Substitutions in a nanobody modelled against a bacterial NAD(+) diphosphatase

The starting design is a 113-residue nanobody that sits mainly along one helix of its target, a bacterial NAD(+) diphosphatase. All structures and binding effects here are computed, and none is measured.

Target sequence: MHISHENQSNWIIIQNNEILLNSNNSLPSASNIAAIAPYFQRNFNLGAYEKVEYYCAEVDENITLDNSFYFLPLRKALSLMDKNQYGLGVKAYSVINWDKNHQFCGRCGALTLHQTIAFERICTPCDLSFFPRISPSIIVLIHREDHLLMARSPHFLPGIYGLIAGFVEAGESIEEAVYREVKEEVGIRIKNLSYFGSQPWPFPDSLMIAFMAEYESGEILIDNSEIEHADWYRYDNLPGRPSMSFSIASTLLDNFISHCELRYKNK

Starting design: DVQLQASGGGSVQAGGSLRLSCVASQNIQSFNVMGWYRQVPGSQRERVALIDSELTADAGSVEGRFTISRDNAKNSIYLQMNNLKPEDSAVYYCRALNWRDYWGQGTQVTVSS

Structure prediction before any mutation:
């Protein structure tokens, strides 16, 4: 099931990390807004995309709407959006949270002012600007012929594994973060680091920067504070994985599996 | 973004042939893998044939009756389907995969006995 495209379905309305949909699974349109606008706590123009102007709003938790509307959790809603709607959904969530989180200056406590041209709030006494936060994070698929490294942390559901991932820290490049996270979490050396792609990931405000890499050397030596288990898995016998088919982690896996199916199946 | 347009389906008698085409809206050189999948109602999508950017392709797909090819100049992949059988009836989808995962809308193939 996907979020439906209808003419002028151009409002991304958010309440408590949920997105408002028409009962036919489309975004609200201009004709729907008269009933919703009295509940707006904030609203923004997201700009034009493919000749359609998009908007977002956060609505009061006390909103009362008839059965032609329903709220869907944001993670689920984003998983049902196409690529264009996904980007707009993330932008809406980011801009709304930016406005909520920057009403006062974090340095001096003064009220900030919203600039009308950009998503920028300004503290005049401090001469500081606040923009929507983007937190860079790396994720890497490490392969060894027809095997890849998968790991789980203690908080994962039983039997669920993922790829090595972590935030970029202050002072390091994204490549340095990859080598650091791999060494820290599983203790191996990698080579031939290759940029794969990126994806905004608003859980909470990440930009996921994805890589592939080859195993170089070393034995797996897990950091028990971060990793409960890690091992090499053959492309056709993977452990359980999160049900997040829209994630760049899922796409990394699918690329590796397809590559292996062409190169190693029946060999 | 990237759109995949599948075509070439239709009705054919058993033993016949069809050639499916999938045209991308942009250059396909950036895709690591492209391919064809098929689905009958109530079942999961089934891999039919894959081809990568180095032109490595599945050998002998579906009992050797189907051949995938890729034409980068035309931004297209093809599936040549020979000696069709009623069990080949399905919706055929093309897929293109790089850091994003793209699917075509599908084209119906119906093989009558």
């Amino acid at each position: 099931m996907h979020i439906s495209h209808e003419n002028q379905s151009n409002w991304i309305i958010i309440q408590n990390n949920e997105i408002l949909l028409n009962s036919n699974n489309s975004l609200p349109s201009a004709s729907n807004i008269a009933a919703i606008a009295p509940y707006f706590q904030r609203n923004f123009n997201l700009g034009a995309y493919e000749k359609v102007e998009y908007y977002c709003a956060e609505v009061d938790e006390n909103i009362t709407l008839d059965n032609s509307f329903y709220f869907l959790p944001l993670r689920k809603a984003l998983s049902l959006m196409d690529k264009n709607q996904y980007g707009l959904g993330v932008k809406a969530y980011s801009v709304i949270n930016w406005d909520k989180n920057h009403q006062f200056c974090g340095r001096c406590g003064a009220l900030t002012l919203h600039q009308t041209i950009a998503f920028e709030r300004i503290c005049t006494p401090c001469d500081l600007s606040f923009f929507p936060r983007i937190s860079p994070s790396i994720i890497v698929l490490i392969h060894r012929e027809d095997h890849l490294l998968m790991a789980r942390s203690p908080h994962f559901l039983p039997g669920i594994y993922g790829l090595i991932a972590g935030f970029v820290e202050a002072g390091e490049s994204i490549e340095e973060a990859v080598y650091r996270e791999v060494k820290e979490e599983v203790g191996i050396r990698i080579k031939n680091l290759s940029y794969f792609g990126s994806q905004p990931w608003p859980f909470p405000d990440s930009l996921m920067i994805a890589f592939m890499a080859e195993y170089e050397s070393g034995e797996i030596l897990i950091d028990n504070s971060e990793i409960e288990h890690a091992d090499w898995y053959r492309y056709d016998n993977l452990p359980g994985r999160p049900s997040m088919s829209f994630s760049i982690a899922s796409t990394l896996l699918d690329n590796f599996i397809s590559h292996c199916e062409l190169r190693y199946k029946n060999k | 973004d990237v759109q995949l347009q599948a075509s070439g389906g239709g009705s054919v008698q058993a033993g016949g042939s069809l050639r499916l085409s999938c045209v991308a809206s942009q250059n396909i050189q950036s895709f690591n893998v492209m391919g064809w999948y098929r689905q009958v109602p109530g079942s999961q999508r089934e891999r039919v044939a894959l081809i990568d950017s180095e032109l490595t392709a599945d050998a002998g797909s579906v009992e050797g009756r189907f051949t995938i090819s890729r034409d980068n100049a035309k931004n297209s992949i093809y599936l040549q389907m020979n000696n069709l059988k009623p069990e080949d009836s399905a919706v055929y989808y093309c897929r293109a995969l790089n850091w994003r995962d793209y699917w075509g809308q599908g084209t119906q193939v119906t093989v009558s006995s």

Residues are numbered sequentially along each chain, without an antibody scheme. The nanobody's CDR1 and CDR3 loops meet the target helix around Asp254, Asn255 and Ser258, while CDR2 extends along it to Leu262 and Arg263. CDR3 also reaches target Lys83 and a strand bearing Phe196 and Gly197. Each variant is made from, and compared with, the best design so far, called the reference.

Problem: Binder Leu97 in CDR3 rests against target Asp254 and Asn255. What does L97V do?

Solution: Predicted affinity is much lower, and the model cannot place the variant reliably. Valine is shorter and branches nearer the backbone, so it may not reproduce leucine's fit against the helix.

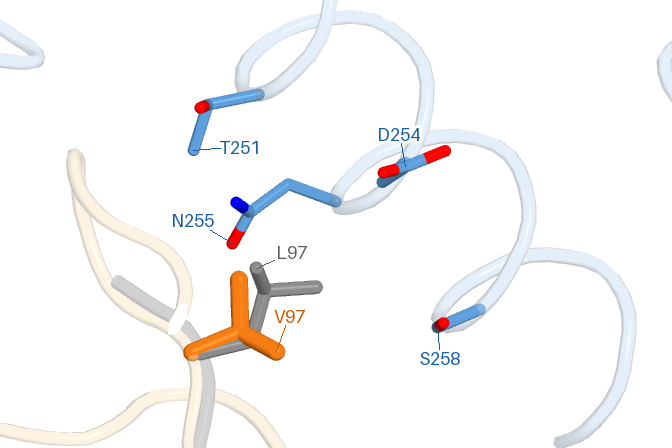
L97V laid onto the reference pose, with the old side chain gray, the new one orange, and target Thr251, Asp254, Asn255 and Ser258 blue. The close-ups each come from a single predicted structure, whose polar contacts are dashed; a bond that most other predictions lack is treated as absent in the text.

Problem: Binder Asn98 in CDR3 has a backbone hydrogen bond with target Asn255. How does N98G fare?

Solution: It is expected to reduce affinity greatly, and no dependable pose emerges. Glycine can still form backbone hydrogen bonds, but its flexibility may loosen the loop that positions this one.

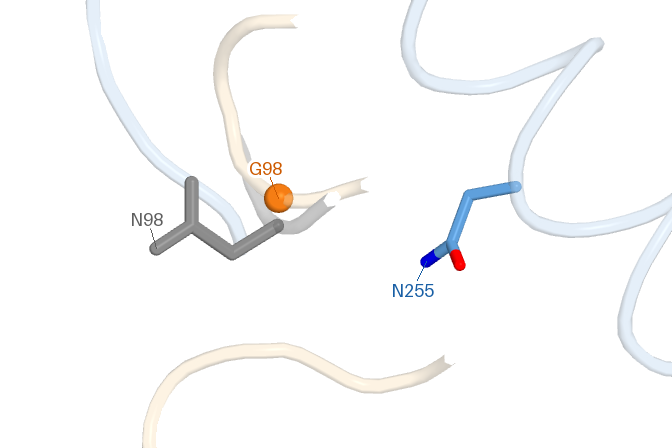
N98G beside target Asn255.

Problem: Binder Leu50 in CDR2 lies against target Ser258 and Leu262. What follows from L50Y?

Solution: Predicted binding is sharply reduced, leaving the nanobody's placement uncertain. A rigid aromatic ring is perhaps too bulky for the space that leucine fills.

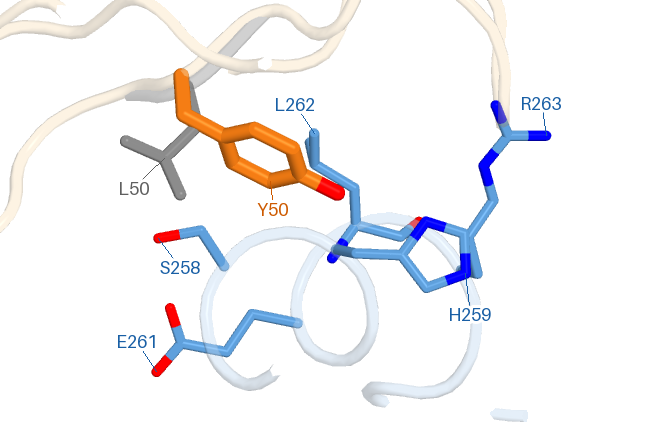
L50Y laid onto the reference pose, near target Ser258, Glu261 and Leu262.

Problem: Binder Ser30 in CDR1 has no consistent contact with the target. What is the effect of S30T?

Solution: The variant scores above the reference and replaces it. Thr30 makes no lasting contact either, so contacts do not explain the gain. Its branched side chain might steady the loop.

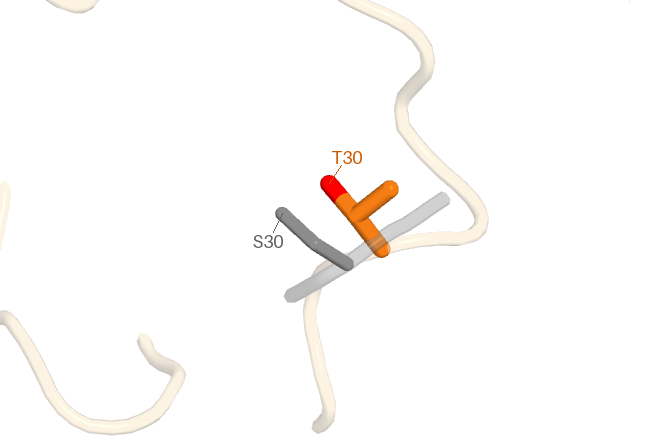
S30T, with no target residue close enough to draw.

Problem: Binder Leu55 in CDR2 also lacks a regular target partner. With Thr30 in place, what does L55G do?

Solution: Predicted affinity is higher, and the reference becomes S30T/L55G. Gly55 has no regular partner itself, but binder Leu50 now meets target Glu261, and binder Asp58 forms a salt bridge with target Lys265. Glycine may let CDR2 settle more closely along the helix.

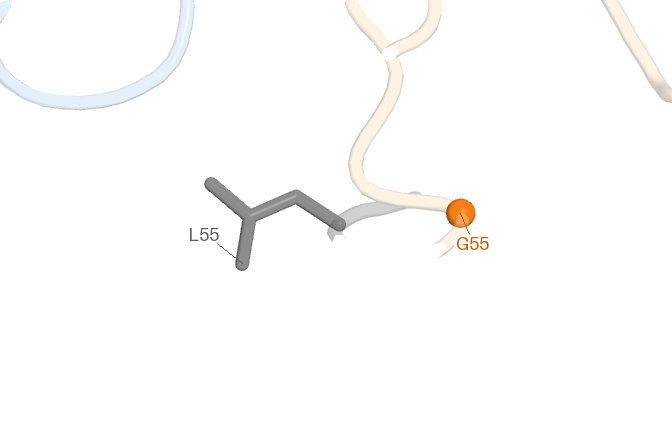
L55G, with the old binder laid onto the new pose and no target residue near enough to draw.

Problem: Binder Arg100 in CDR3 leans on target Lys83. How does R100L compare?

Solution: It scores far below the reference, with no reliable bound arrangement. Although leucine removes a positive charge near a lysine, arginine's length or polar tip may be needed to keep this part of the loop in place.

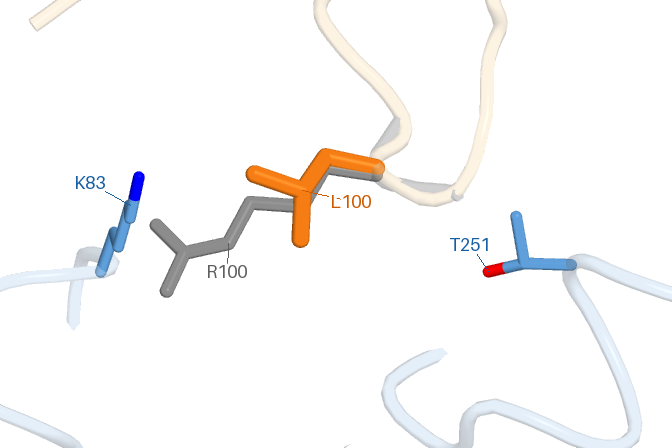
R100L with target Lys83 and Thr251.

Problem: Binder Asp58 in CDR2 forms a salt bridge with target Lys265. What happens when D58R reverses its charge?

Solution: Predicted binding is about the same, so the reference keeps Asp58. Arg58 lies against Lys265 without the salt bridge. This suggests that the charge pair contributes little, or that the new packing offsets its loss.

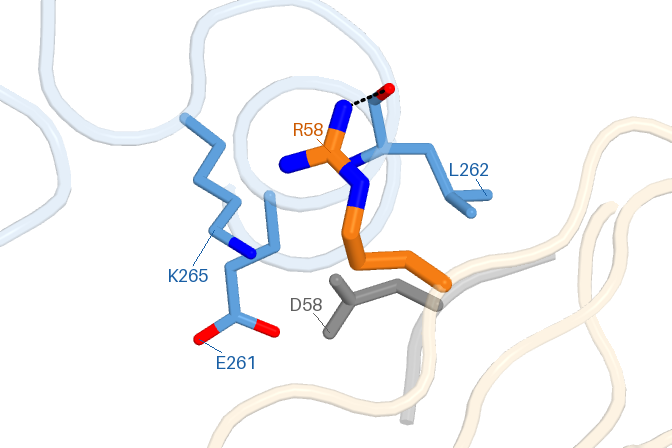
D58R with target Glu261, Leu262 and Lys265.

Problem: Binder Trp99 in CDR3 covers target Phe196 and Gly197. What does W99N change?

Solution: Predicted affinity is essentially unchanged, and Trp99 stays. The much smaller asparagine touches the same strand residues, so a large aromatic ring appears unnecessary here.

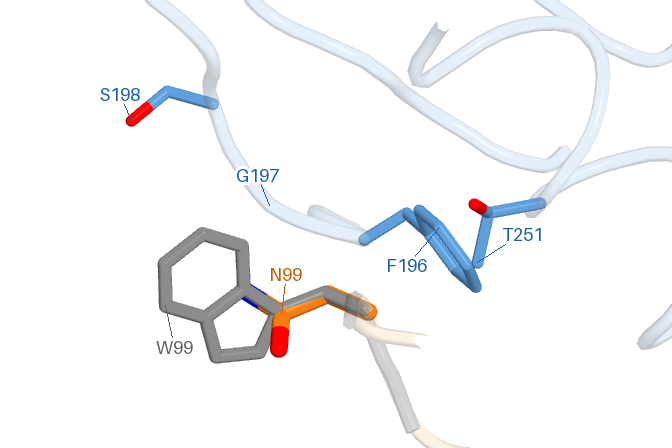
W99N with target Phe196, Gly197, Ser198 and Thr251.

Problem: Binder Asn32 in CDR1 makes a hydrogen bond with target Asn255. What is the result of N32L?

Solution: The substitution is expected to reduce affinity severely, and the model finds no convincing pose. Leucine is similar in size but its side chain cannot form hydrogen bonds, which probably deprives the target's amide of a partner.

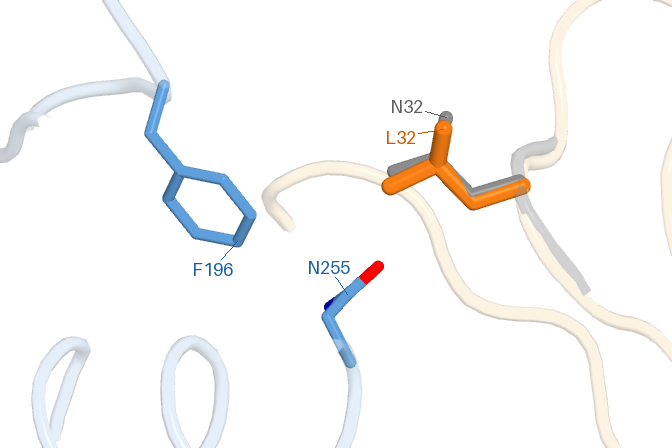
N32L laid onto the reference pose, with target Phe196 and Asn255.

Problem: The reference still has Leu97 against target Asp254 and Asn255. How does L97P fare?

Solution: Predicted binding is greatly reduced, and the complex is poorly defined. Proline lacks leucine's reach and restricts the backbone, so it could disturb both the packing and the shape of CDR3.

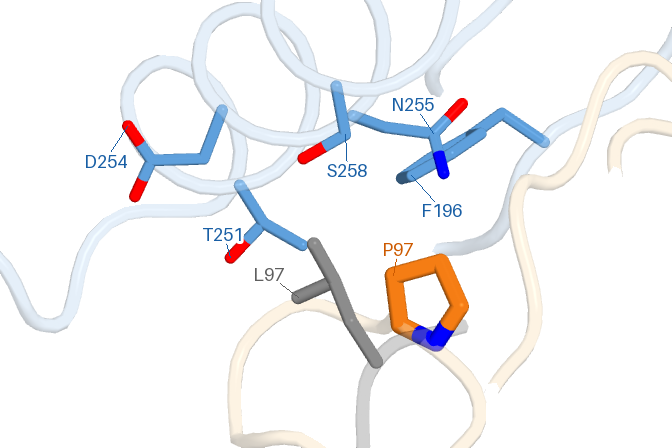
L97P with target Phe196, Thr251, Asp254, Asn255 and Ser258.

Problem: Binder Asp58 remains paired with target Lys265. What does D58Y do?

Solution: Predicted affinity is much higher, making S30T/L55G/D58Y the reference. Tyr58 only grazes Lys265, while neighbouring binder Ala57 gains contact with target Leu262. Since arginine also gives up the salt bridge and brings no gain, removing the negative charge is unlikely to be the whole reason. Tyrosine may instead help seat CDR2 against the helix.

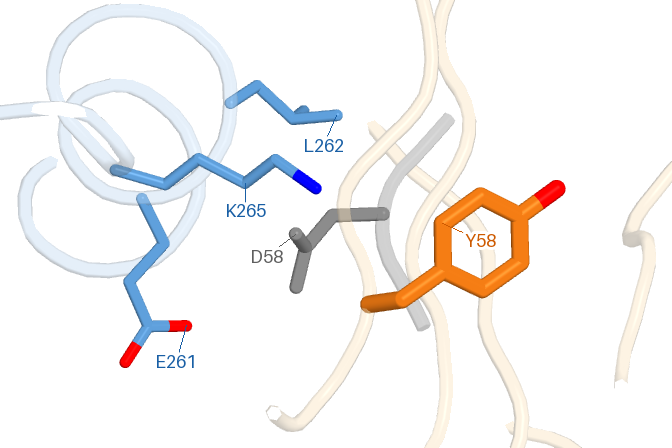
D58Y with target Glu261, Leu262 and Lys265.

Problem: L97F puts an aromatic ring where binder Leu97 meets target Asp254 and Asn255. What follows?

Solution: The variant scores far below the reference and cannot be positioned with confidence. Valine, proline and phenylalanine are all nonpolar and all fare badly, which suggests that this site depends on leucine's particular shape.

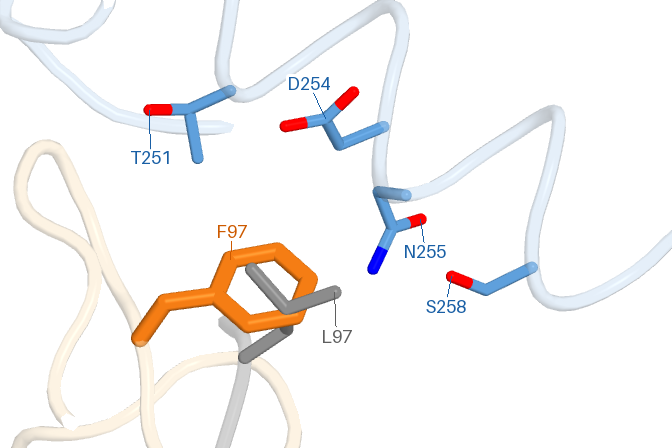
L97F with target Thr251, Asp254, Asn255 and Ser258.

Problem: In the current reference, binder Gly55 just brushes target Leu262. What is the effect of G55N?

Solution: The variant scores about level with the reference, which retains Gly55. Asn55 makes fuller contact with Leu262, to no evident benefit. Glycine and asparagine both tolerate backbone turns that suit leucine poorly, which may be what matters here.

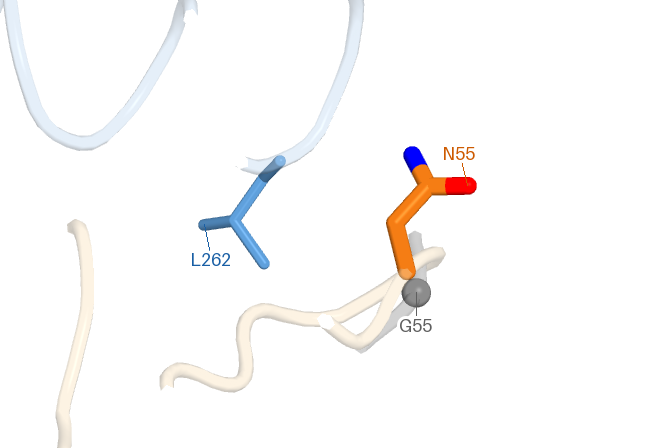
G55N beside target Leu262.

Problem: Binder Val33 in CDR1 sits against target Ser258 and Leu262. How does V33A compare?

Solution: Predicted affinity is far lower. Ala33 keeps only a glancing contact with Leu262, and binder Leu97 loses its packing against target Asp254. Valine's methyl groups seem to fill space on the helix while also supporting the fit of CDR3.

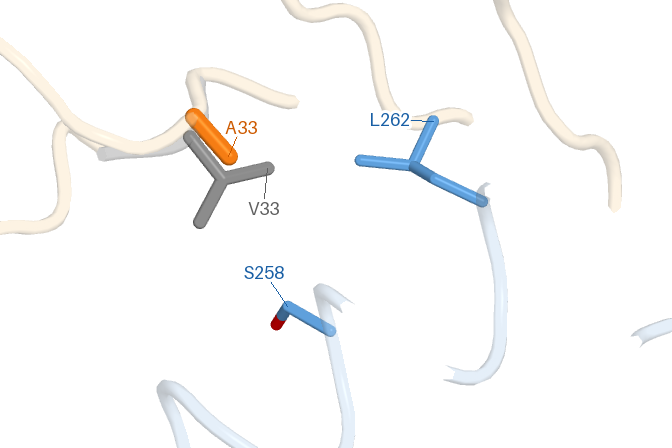
V33A with target Ser258 and Leu262.

Problem: Binder Asp52 in CDR2 touches target Leu262 and forms a salt bridge with target Arg263. What does D52P do?

Solution: Predicted binding is strongly reduced, with no trustworthy pose. Proline removes the charge and constrains the backbone at once, and either effect could be responsible.

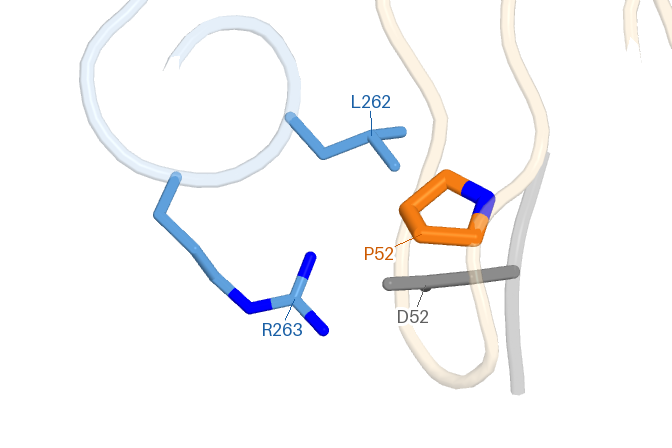
D52P laid onto the reference pose, with target Leu262 and Arg263.

The best design overall is S30T/L55G/D58Y. Its predicted affinity is much higher than that of the starting design, and its interface is modelled with confidence.

Final design: DVQLQASGGGSVQAGGSLRLSCVASQNIQTFNVMGWYRQVPGSQRERVALIDSEGTAYAGSVEGRFTISRDNAKNSIYLQMNNLKPEDSAVYYCRALNWRDYWGQGTQVTVSS

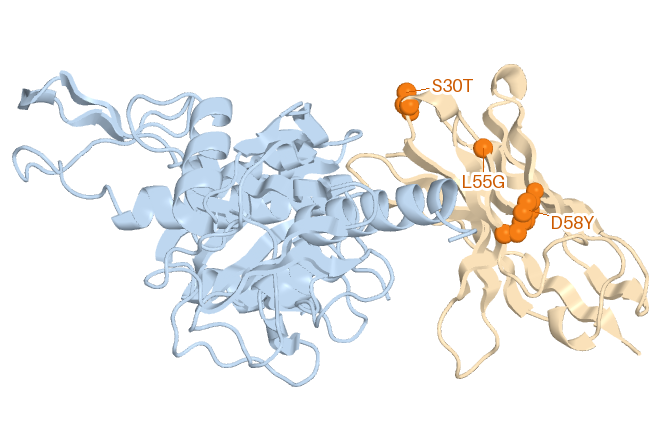
The whole final complex, with the target pale blue, the binder pale orange and the side chains changed by S30T/L55G/D58Y as orange spheres.

The predictions favor a binder that fits closely along the target helix from Asp254 to Arg263. Aliphatic binder side chains of particular sizes carry the packing: Leu97 against target Asp254 and Asn255, and Val33 and Leu50 against target Ser258 and Leu262. Around them, the predictions favor keeping binder Asn32 and Asn98 for their hydrogen bonds to target Asn255, acidic Asp52 opposite target Arg263, and long, polar Arg100 beside target Lys83. Binder Arg47 and Arg95 form modelled salt bridges with target Glu261 and Asp254, respectively, though no variant tests them.

The predicted gains come from binder positions with little direct contact, where the favored residues are threonine at 30, glycine or asparagine at 55 and tyrosine at 58. Neither the salt bridge to target Lys265 nor a large ring at binder position 99 appears essential. The binder changes to avoid, by these predictions, are shrinking Val33, putting a bulky ring at 50, reshaping Leu97, replacing Asn32 or Arg100 with leucine, and introducing glycine at 98 or proline at 52.